A site that mixes exposed strand backbone, acidic and basic side chains and a few hydrophobic surfaces poses an awkward problem: any polar group a binder buries there gives up water and needs a partner in return. Here that site belonged to a PilZ domain-containing protein from Geodermatophilaceae, and the binder was a nanobody. All structures and binding effects below were computed predictions, not measurements.

Target: MPPTAPPPGEGRDTGVPAGVSDPTGLRFRGGAVPHSRGIGELVGADRPGVDAEAEVTPDGYRLSVSTRVEASGAATLVVRPSAGEFVEQQVVRVGDRVRVFWRDADGGWLLPAEVATVERGAVPRWHLRVAGPVEPGQRREAVRARVALALTATVDGVDLDGDVLDLSEGGVRAVVDAHGHPPLPGTTVGLAVHLEDGAVTTRAEVVRQQTRGTRWGLSLRFTDLPEKEQDRLRRRVFWAMREERARRPD

Starting nanobody: EVQLVESGGGLVQPGGSLRLSCAASGFTLKYHSMAWFRQAPGKEREGVSGIRVRRGTTYYADSVKGRFTISSDNAKNTVYLQMNSLRPEDTAVYYCARSLGTRISLDEEDKFRYWGKGTLVTVSS

Folding the sequences together gives this model.
């Protein structure tokens, strides 16, 4: 196949070091002339570079999967998901439409694609067929899943009952029974999110507060959440996203 | 370890009443949603009633609405099913179950992960 990045005609040094954009160095003999390593001219092509980090978001999902680009061509991309459990849980299937996001020195880019092949095994890969033009774009916001869970917030030493509206690995939005003065943004509160297999207990910063009758609407960002508890939340978010996808009509 | 233990089943005449109990251990009942299912001989298991314990919100199958009442006691970590005006068609093994999340759907049995062993209710003359 052609070099995974198109061989550029020539380069001028715009301050972009070549080694970073081509970490293998193999097969790339660069549009670089002998006296100059005109390296930056390969950046900003219509496709992500080999070894670039790219986020793949299936259409209809609010969850992006981190991947690393293994091969990149005009019509196809091959990416490696960062965690094998996304492949085992079939986050994407052959025929699914996805969006691929990556960032380079010129900005963020989005590329529509379709899943052509899902390789399983020791080294999982997604083979993507390009399905439209690249566009300037921005990273999708962090994915939140709607889940019906109970929550306890500890505000000024008082435990308050609440209900989760949505959950992410980094935070929660909830409605909480009001008691006393609402916590101001920037305040730290205690939380227990009551998962099916036990509570995740953490502290959280109030990002936003809104009075909702006899309750408070709270947007909360977890602080100092141990890795094991982050994994529990991530798995719960993933289950909710998987259930939502399983219910979609054709 | 999550355990659900049903009790209160027995033989009763049509028009009679029974109260079933489901004692829960291994988790705090308040933060969860619970349901009663039943299975008559030769039939599929069906949802009877459910409760979101913390909020007290209750749900009933049409066939038992007005006759059965679900309730809970957080201090005893126990859910109850008061069954009044019993009919022969209420004869079944009754199971207590805990849902995966706080939402209850009595027609989605696969959304309930933990189950008791059941208690038999027989309604006959």
């Amino acid at each position: 196949m052609p070099p995974t990045a198109p061989p550029p005609g020539e380069g001028r040094d715009t301050g972009v070091p070549a080694g970073v954009s081509d970490p293998t160095g193999l097969r790339f003999r660069g549009g670089a002339v002998p006296h100059s390593r005109g390296i930056g001219e390969l950046v900003g092509a219509d496709r992500p570079g080999v070894d670039a980090e790219a986020e793949v978001t299936p259409d209809g999902y609010r969850l992006s999967v981190s991947t690393r680009v293994e091969a990149s061509g005009a019509a196809t991309l091959v990416v490696r998901p960062s965690a094998g459990e996304f492949v085992e849980q079939q986050v994407v299937r052959v025929g699914d439409r996805v969006r691929v996001f990556w960032r380079d020195a010129d900005g963020g880019w989005l590329l529509p694609a379709e899943v052509a092949t899902v390789e399983r095994g020791a080294v999982p890969r997604w083979h993507l067929r390009v399905a439209g033009p690249v566009e300037p774009g921005q990273r999708r916001e962090a994915v939140r899943a709607r889940v019906a869970l109970a929550l306890t917030a500890t505000v000024d030493g008082v435990d308050l009952d609440g209900d989760v509206l949505d959950l992410s690995e980094g935070g929660v939005r909830a409605v909480v029974d009001a008691h006393g003065h609402p916590p101001l943004p920037g305040t730290t509160v205690g939380l227990a999110v009551h998962l099916e297999d036990g509570a995740v207990t953490t502290r959280a910063e109030v990002v936003r507060q809104q009075t909702r009758g006899t309750r408070w609407g709270l947007s909360l960002r977890f602080t100092d959440l141990p890795e094991k508890e982050q994994d529990r939340l991530r798995r719960r978010v993933f289950w909710a996203m998987r259930e939502e996808r399983a219910r979609r009509p054709d | 370890e999550v355990q659900l233990v049903e009790s209160g089943g027995g033989l009763v005449q049509p028009g009679g009443s029974l109260r079933l109990s489901c004692a829960a251990s291994g988790f705090t009942l308040k933060y969860h949603s619970m349901a009663w299912f039943r299975q008559a001989p030769g039939k599929e298991r069906e949802g009877v009633s459910g409760i979101r314990v913390r909020r007290g919100t209750t749900y009933y199958a049409d066939s038992v609405k007005g006759r059965f009442t679900i309730s809970s006691d957080n201090a005893k970590n126990t859910v109850y099913l008061q069954m009044n005006s019993l009919r022969p068609e209420d004869t079944a093994v009754y199971y207590c179950a805990r849902s995966l999340g706080t939402r209850i759907s009595l027609d989605e049995e696969d959304k309930f992960r933990y189950w008791g062993k059941g208690t038999l209710v027989t309604v006959s003359s």

Numbering runs sequentially along each chain, with no antibody scheme. Mutations were always in the nanobody, and each variant was built on the best design so far, the reference.

The first variant combined Arg54→Tyr and Arg98→Ala. In CDR2, Arg54 had salt-bridged to target Asp163 and hydrogen-bonded to the Gly162 backbone; in CDR3, Arg98 had bonded to the target's Glu196 backbone. Carrying both mutations, the binder was predicted to be impaired relative to the reference. No reliable pose emerged, perhaps because two polar anchors went at once.

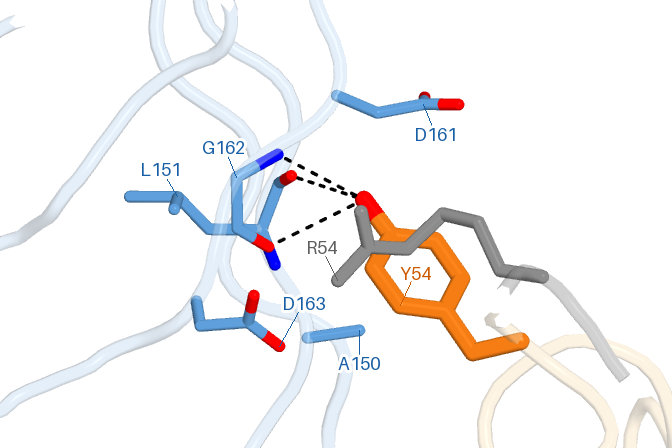
Arg54→Tyr beside target Asp161, Gly162 and Asp163, with the old side chain gray, the new one orange and target residues blue. The close-ups each come from a single predicted structure, whose polar contacts are dashed; the discussion ignores those that don't recur across predictions.

Next came Tyr31→Phe and Leu100→Pro. Tyr31, in CDR1, had rested on target Ala150 and His194, while Leu100 only grazed target Glu196. With these made, predicted binding was better, and this became the reference. Phe31 kept the same partners, suggesting the hydroxyl was dispensable, and the Pro100 backbone hydrogen-bonded to target Arg236. Arg54 gained bonds to target Leu151 and Asp161, while Lys30 and Lys111 lost salt bridges. Neither mutation could be credited alone.

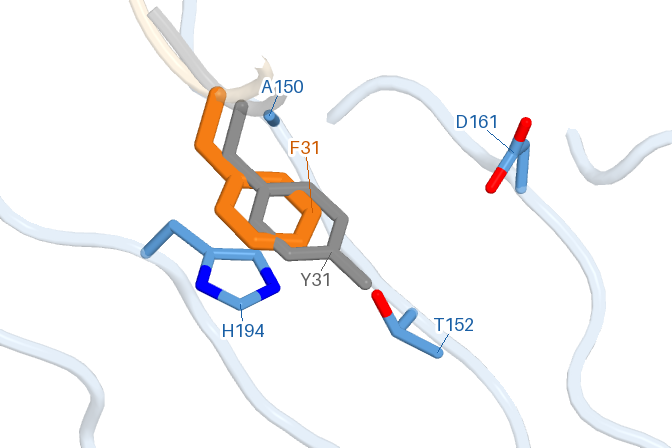
Tyr31→Phe near target Ala150 and His194.

Pro100→Ala and Thr102→Gly altered the residue bonded to target Arg236 and a threonine that paired with the target's Ala148 backbone and lay against residues 148–150. The modelled hold on the target was far looser, with no trustworthy pose. Both mutations allow more backbone freedom, which may have made CDR3 costlier to order.

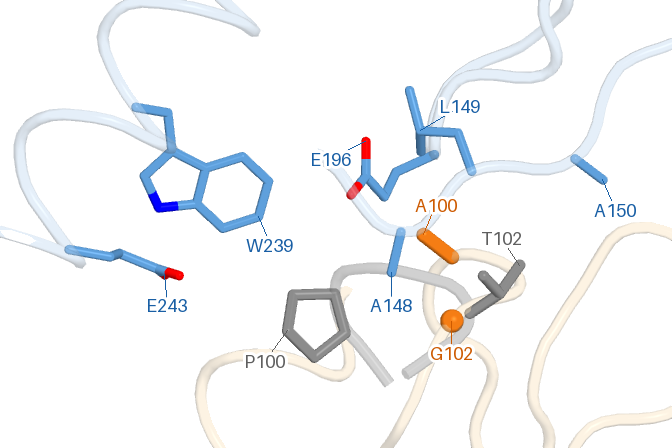
Thr102→Gly and Pro100→Ala with target Ala148, Leu149, Ala150 and Trp239.

Another variant carried Phe31→Tyr, Arg52→Glu, Arg54→Lys and Arg103→Met. Phe31 had contacted target Ala150 and His194, Arg52 and Arg54 had both paired with target Asp163, and Arg103 had brushed target Ala148. The model suggested much lower affinity and could not place the binder confidently. Glu52 would have faced a like charge, a plausible contributor.

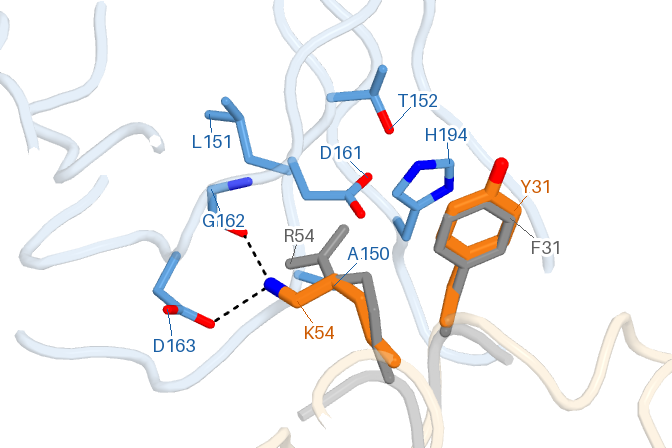
Arg54→Lys and Phe31→Tyr near target Asp161, Asp163, Ala150 and His194.

Phe31→Trp, Arg52→Glu, Arg54→Glu and Thr102→Glu changed that same ring, both arginines at target Asp163 and the threonine on the target's Ala148 strand. Carrying these, the binder was predicted to be severely impaired and had no dependable pose. Repulsion from the target's aspartates seemed likely, although the bulkier ring or Glu102 could also have mattered.

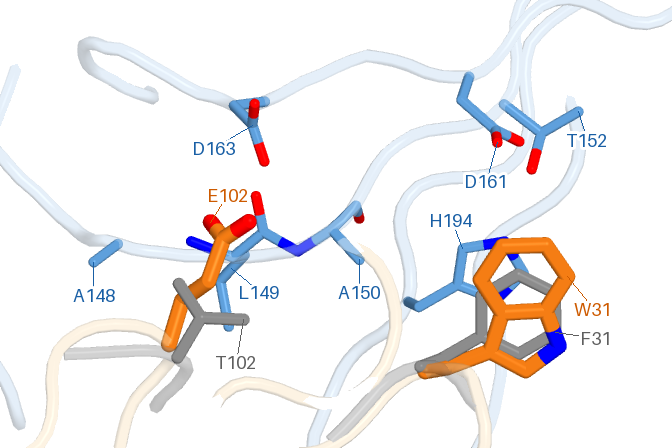
Thr102→Glu and Phe31→Trp, overlaid on the earlier pose, near target Ala148, Ala150 and His194.

Lys30→Leu and Phe31→Thr replaced a lysine that hardly reached target Asp161 and the ring on target Ala150 and His194. With this pair, binding was expected to be much poorer, and placement was uncertain. Threonine probably could not cover the surface that the ring had, though its effect was not isolated.

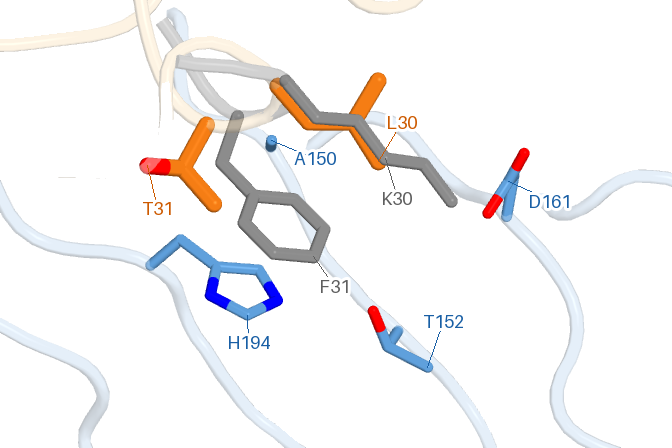
Phe31→Thr and Lys30→Leu, superimposed on the earlier pose, with target Ala150, Asp161 and His194.

Then came Arg54→Lys with Arg98→Met. Arg54 had engaged both target aspartates, 161 and 163, and the Leu151 and Gly162 backbones; Arg98 had bonded to and leaned on target Glu196. The computed hold was far looser, without a credible pose. Lysine keeps the charge but offers fewer hydrogen-bonding directions than arginine, which may explain part of this.

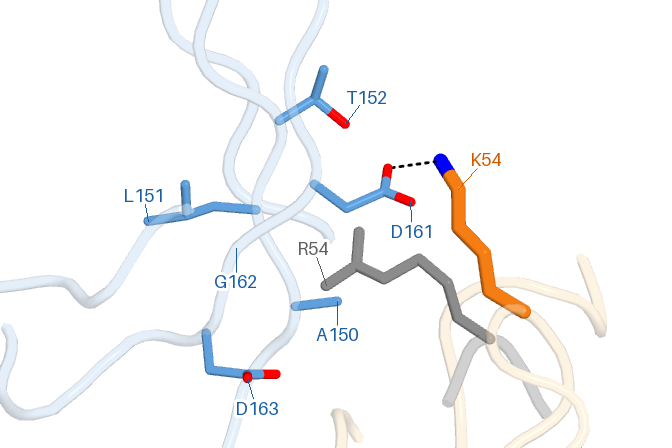
Arg54→Lys among target Leu151, Asp161, Gly162 and Asp163.

Arg98→Leu, Pro100→Val, Glu108→Gln and Arg113→Lys changed the CDR3 residues that had contacted target Glu196, Arg236, Arg247 and Trp239, respectively. The model put affinity higher than before, and all four were carried into the new reference. Leu98 lay against target Glu196 and Val100 against Trp239, while Gln108 had no lasting contact and Lys113 only faint ones. Val2 now met target Asp197, and His32 met target His194 and the Leu195 backbone. This added packing apparently outweighed the lost polar bonds, including some from Arg52 and Arg54. Position 98 evidently did not require arginine in this setting.

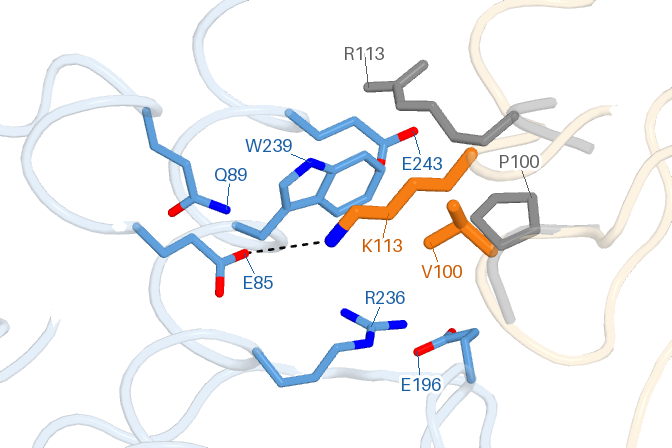
Pro100→Val and Arg113→Lys around target Glu196, Arg236 and Trp239.

The next set was Phe27→Leu, Arg55→Tyr, Val100→Ile and Gly101→Ser. Phe27 had skimmed the target's Glu196 loop, Arg55 had paired with target Asp163, Val100 had sat on target Trp239, and the Gly101 backbone had bonded to target Glu196. Carrying these, the binder was predicted to be weaker than the reference. Leu27 lost contact, Tyr55 hydrogen-bonded to target Asp163, Ile100 kept Trp239, and Ser101 touched Ala148 instead of bonding to Glu196. That lost bond, along with His32's bond to target Leu195, may have been the cost.

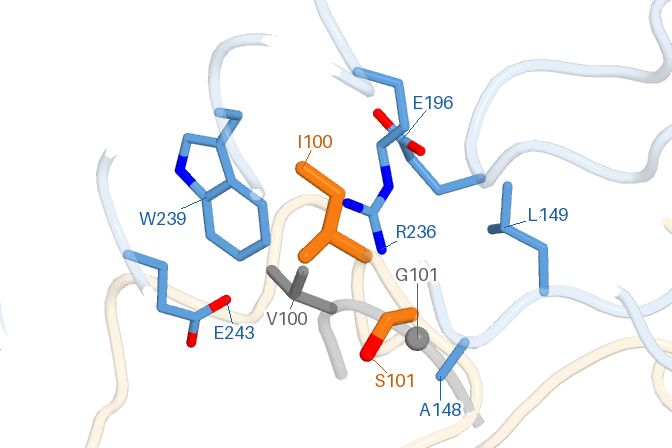
Val100→Ile and Gly101→Ser near target Ala148, Glu196 and Trp239.

Leu98→Ile and Gly101→His altered two residues that met target Glu196, through packing and a backbone bond respectively. Predicted binding was much poorer, and no convincing pose was found. A histidine where there had been no side chain could have crowded the loop, as could isoleucine's branching.

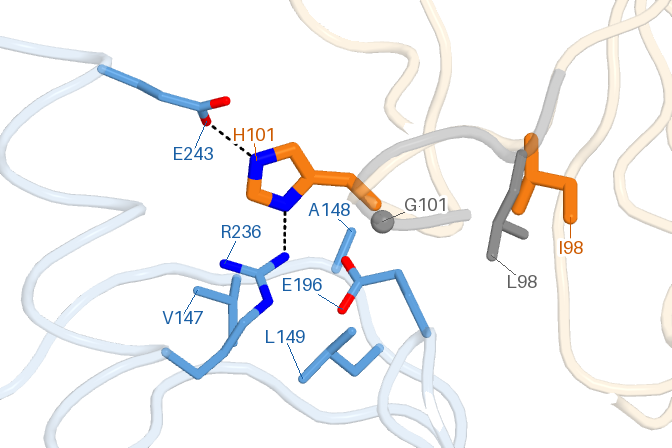
Gly101→His and Leu98→Ile with target Ala148, Leu149 and Glu196.

Phe31→Leu, Leu98→Ile, Arg103→Tyr and Tyr114→Asp were tried together. The first three positions had rested on target Ala150/His194, Glu196 and Ala148, respectively, and Tyr114 had grazed target Glu196 and Asp197. The expected hold was far looser, with the pose unresolved. Losing the flat ring at 31 and adding an acid near an acidic loop were both possible causes.

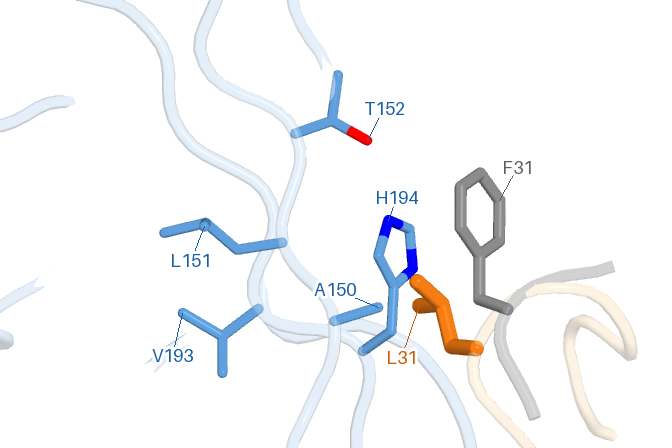
Phe31→Leu, laid onto the earlier pose, beside target Ala150 and His194.

Another variant combined Ser99→Pro, Val100→Leu, Thr102→Gly and Lys111→Leu. Ser99 had brushed target Glu196, Val100 had covered Trp239, Thr102 had paired with Ala148, and Lys111 had salt-bridged to Glu243. The model left affinity lower than before. Pro99 remained marginal and Leu100 still reached target Trp239, but Gly102 and Leu111 scarcely touched the target. New contacts elsewhere apparently did not repay the lost strand pairing and salt bridge.

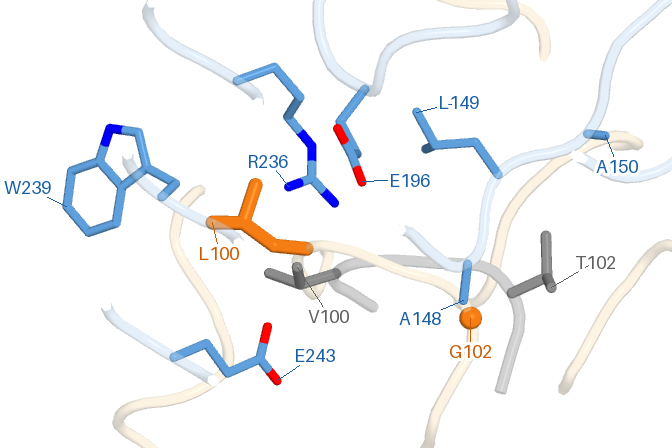
Val100→Leu and Thr102→Gly near target Ala148, Glu196 and Trp239.

Gly26→Ala, Phe31→Tyr, Thr102→Ser and Asp110→Glu came next. Gly26 had lain lightly by target Asp197 and Gly198, and Asp110 by target Glu243; Phe31 and Thr102 had held the target's Ala150/His194 and Ala148/Leu149 surfaces. Carrying these, the binder was predicted to be greatly impaired. It adopted a different pose, with Ser102 bonding to target Gly162 and Asp163 and Tyr31 keeping only His194. Threonine's methyl may have helped seat the loop, but four mutations left that uncertain.

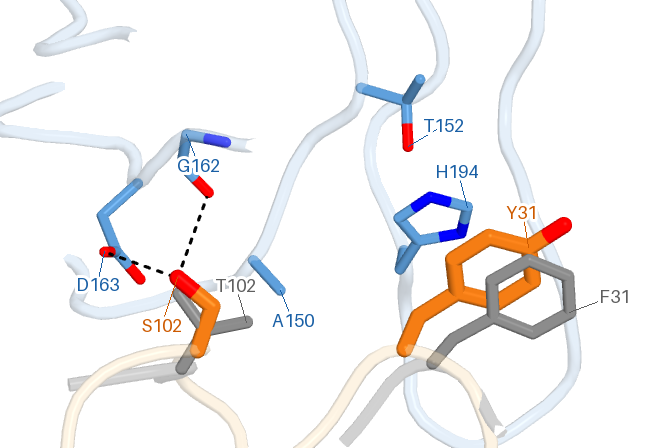
Thr102→Ser and Phe31→Tyr, with the old binder laid onto the new pose, near target Gly162, Asp163 and His194.

Gly26→Thr and Gly101→Asn gave side chains to the glycine beside target Asp197 and the one bonded to target Glu196. With both made, modelled binding was much poorer. Thr26 made no stable contact, and Asn101 exchanged the Glu196 bond for contacts with target Ala148 and Arg236. As with serine, a side chain at 101 may have disturbed the backbone geometry.

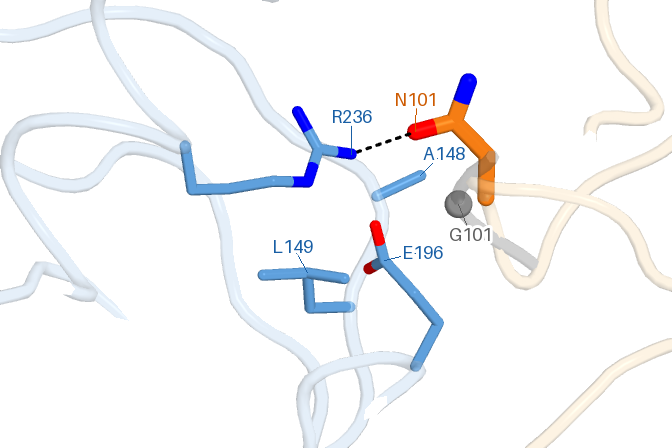
Gly101→Asn among target Ala148, Glu196 and Arg236.

His32→Phe, Arg55→His, Ser99→Thr and Val100→Lys replaced residues that had met target His194/Leu195, Asp163, Glu196 (lightly) and Trp239, respectively. The predicted hold was far looser, and no pose could be trusted. Phenylalanine cannot supply histidine's side-chain hydrogen bond, and Lys100 would bring charge near target Arg236; either might have contributed.

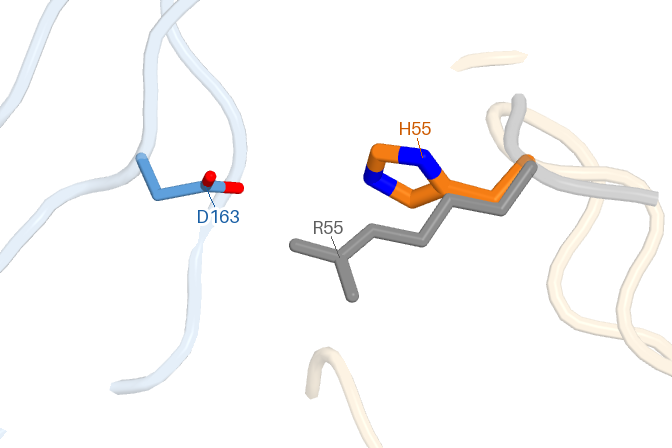
Arg55→His, overlaid on the earlier pose, beside target Asp163.

The best design overall differed from the start by Tyr31→Phe, Arg98→Leu, Leu100→Val, Glu108→Gln and Arg113→Lys. It was predicted to bind far better than the start, with moderate confidence in its interface.

Final nanobody: EVQLVESGGGLVQPGGSLRLSCAASGFTLKFHSMAWFRQAPGKEREGVSGIRVRRGTTYYADSVKGRFTISSDNAKNTVYLQMNSLRPEDTAVYYCALSVGTRISLDQEDKFKYWGKGTLVTVSS

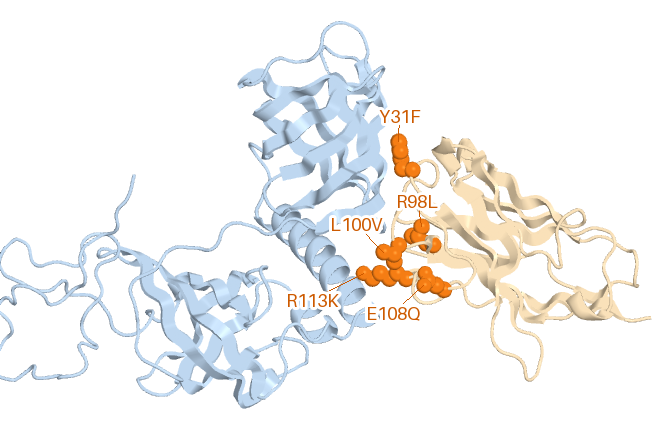
The final complex, with the target pale blue, the binder pale orange and side chains that differ from the start as orange spheres.

For this target, the predictions favored Phe31 over target Ala150 and His194, His32 bonding to the target's Leu195 backbone, and arginines at 54 and 55 facing target Asp163. In CDR3 they favored Leu98 against target Glu196, a compact hydrophobe at 100 on target Trp239, Gly101 bonding to target Glu196, Thr102 pairing with the target's Ala148 strand, and Lys111 near target Glu243. They disfavored acids in CDR2, non-aromatic residues at 31, any side chain tried at 101, and replacement of Arg54 or Thr102. Because mutations always came in groups, each of these preferences remains an inference.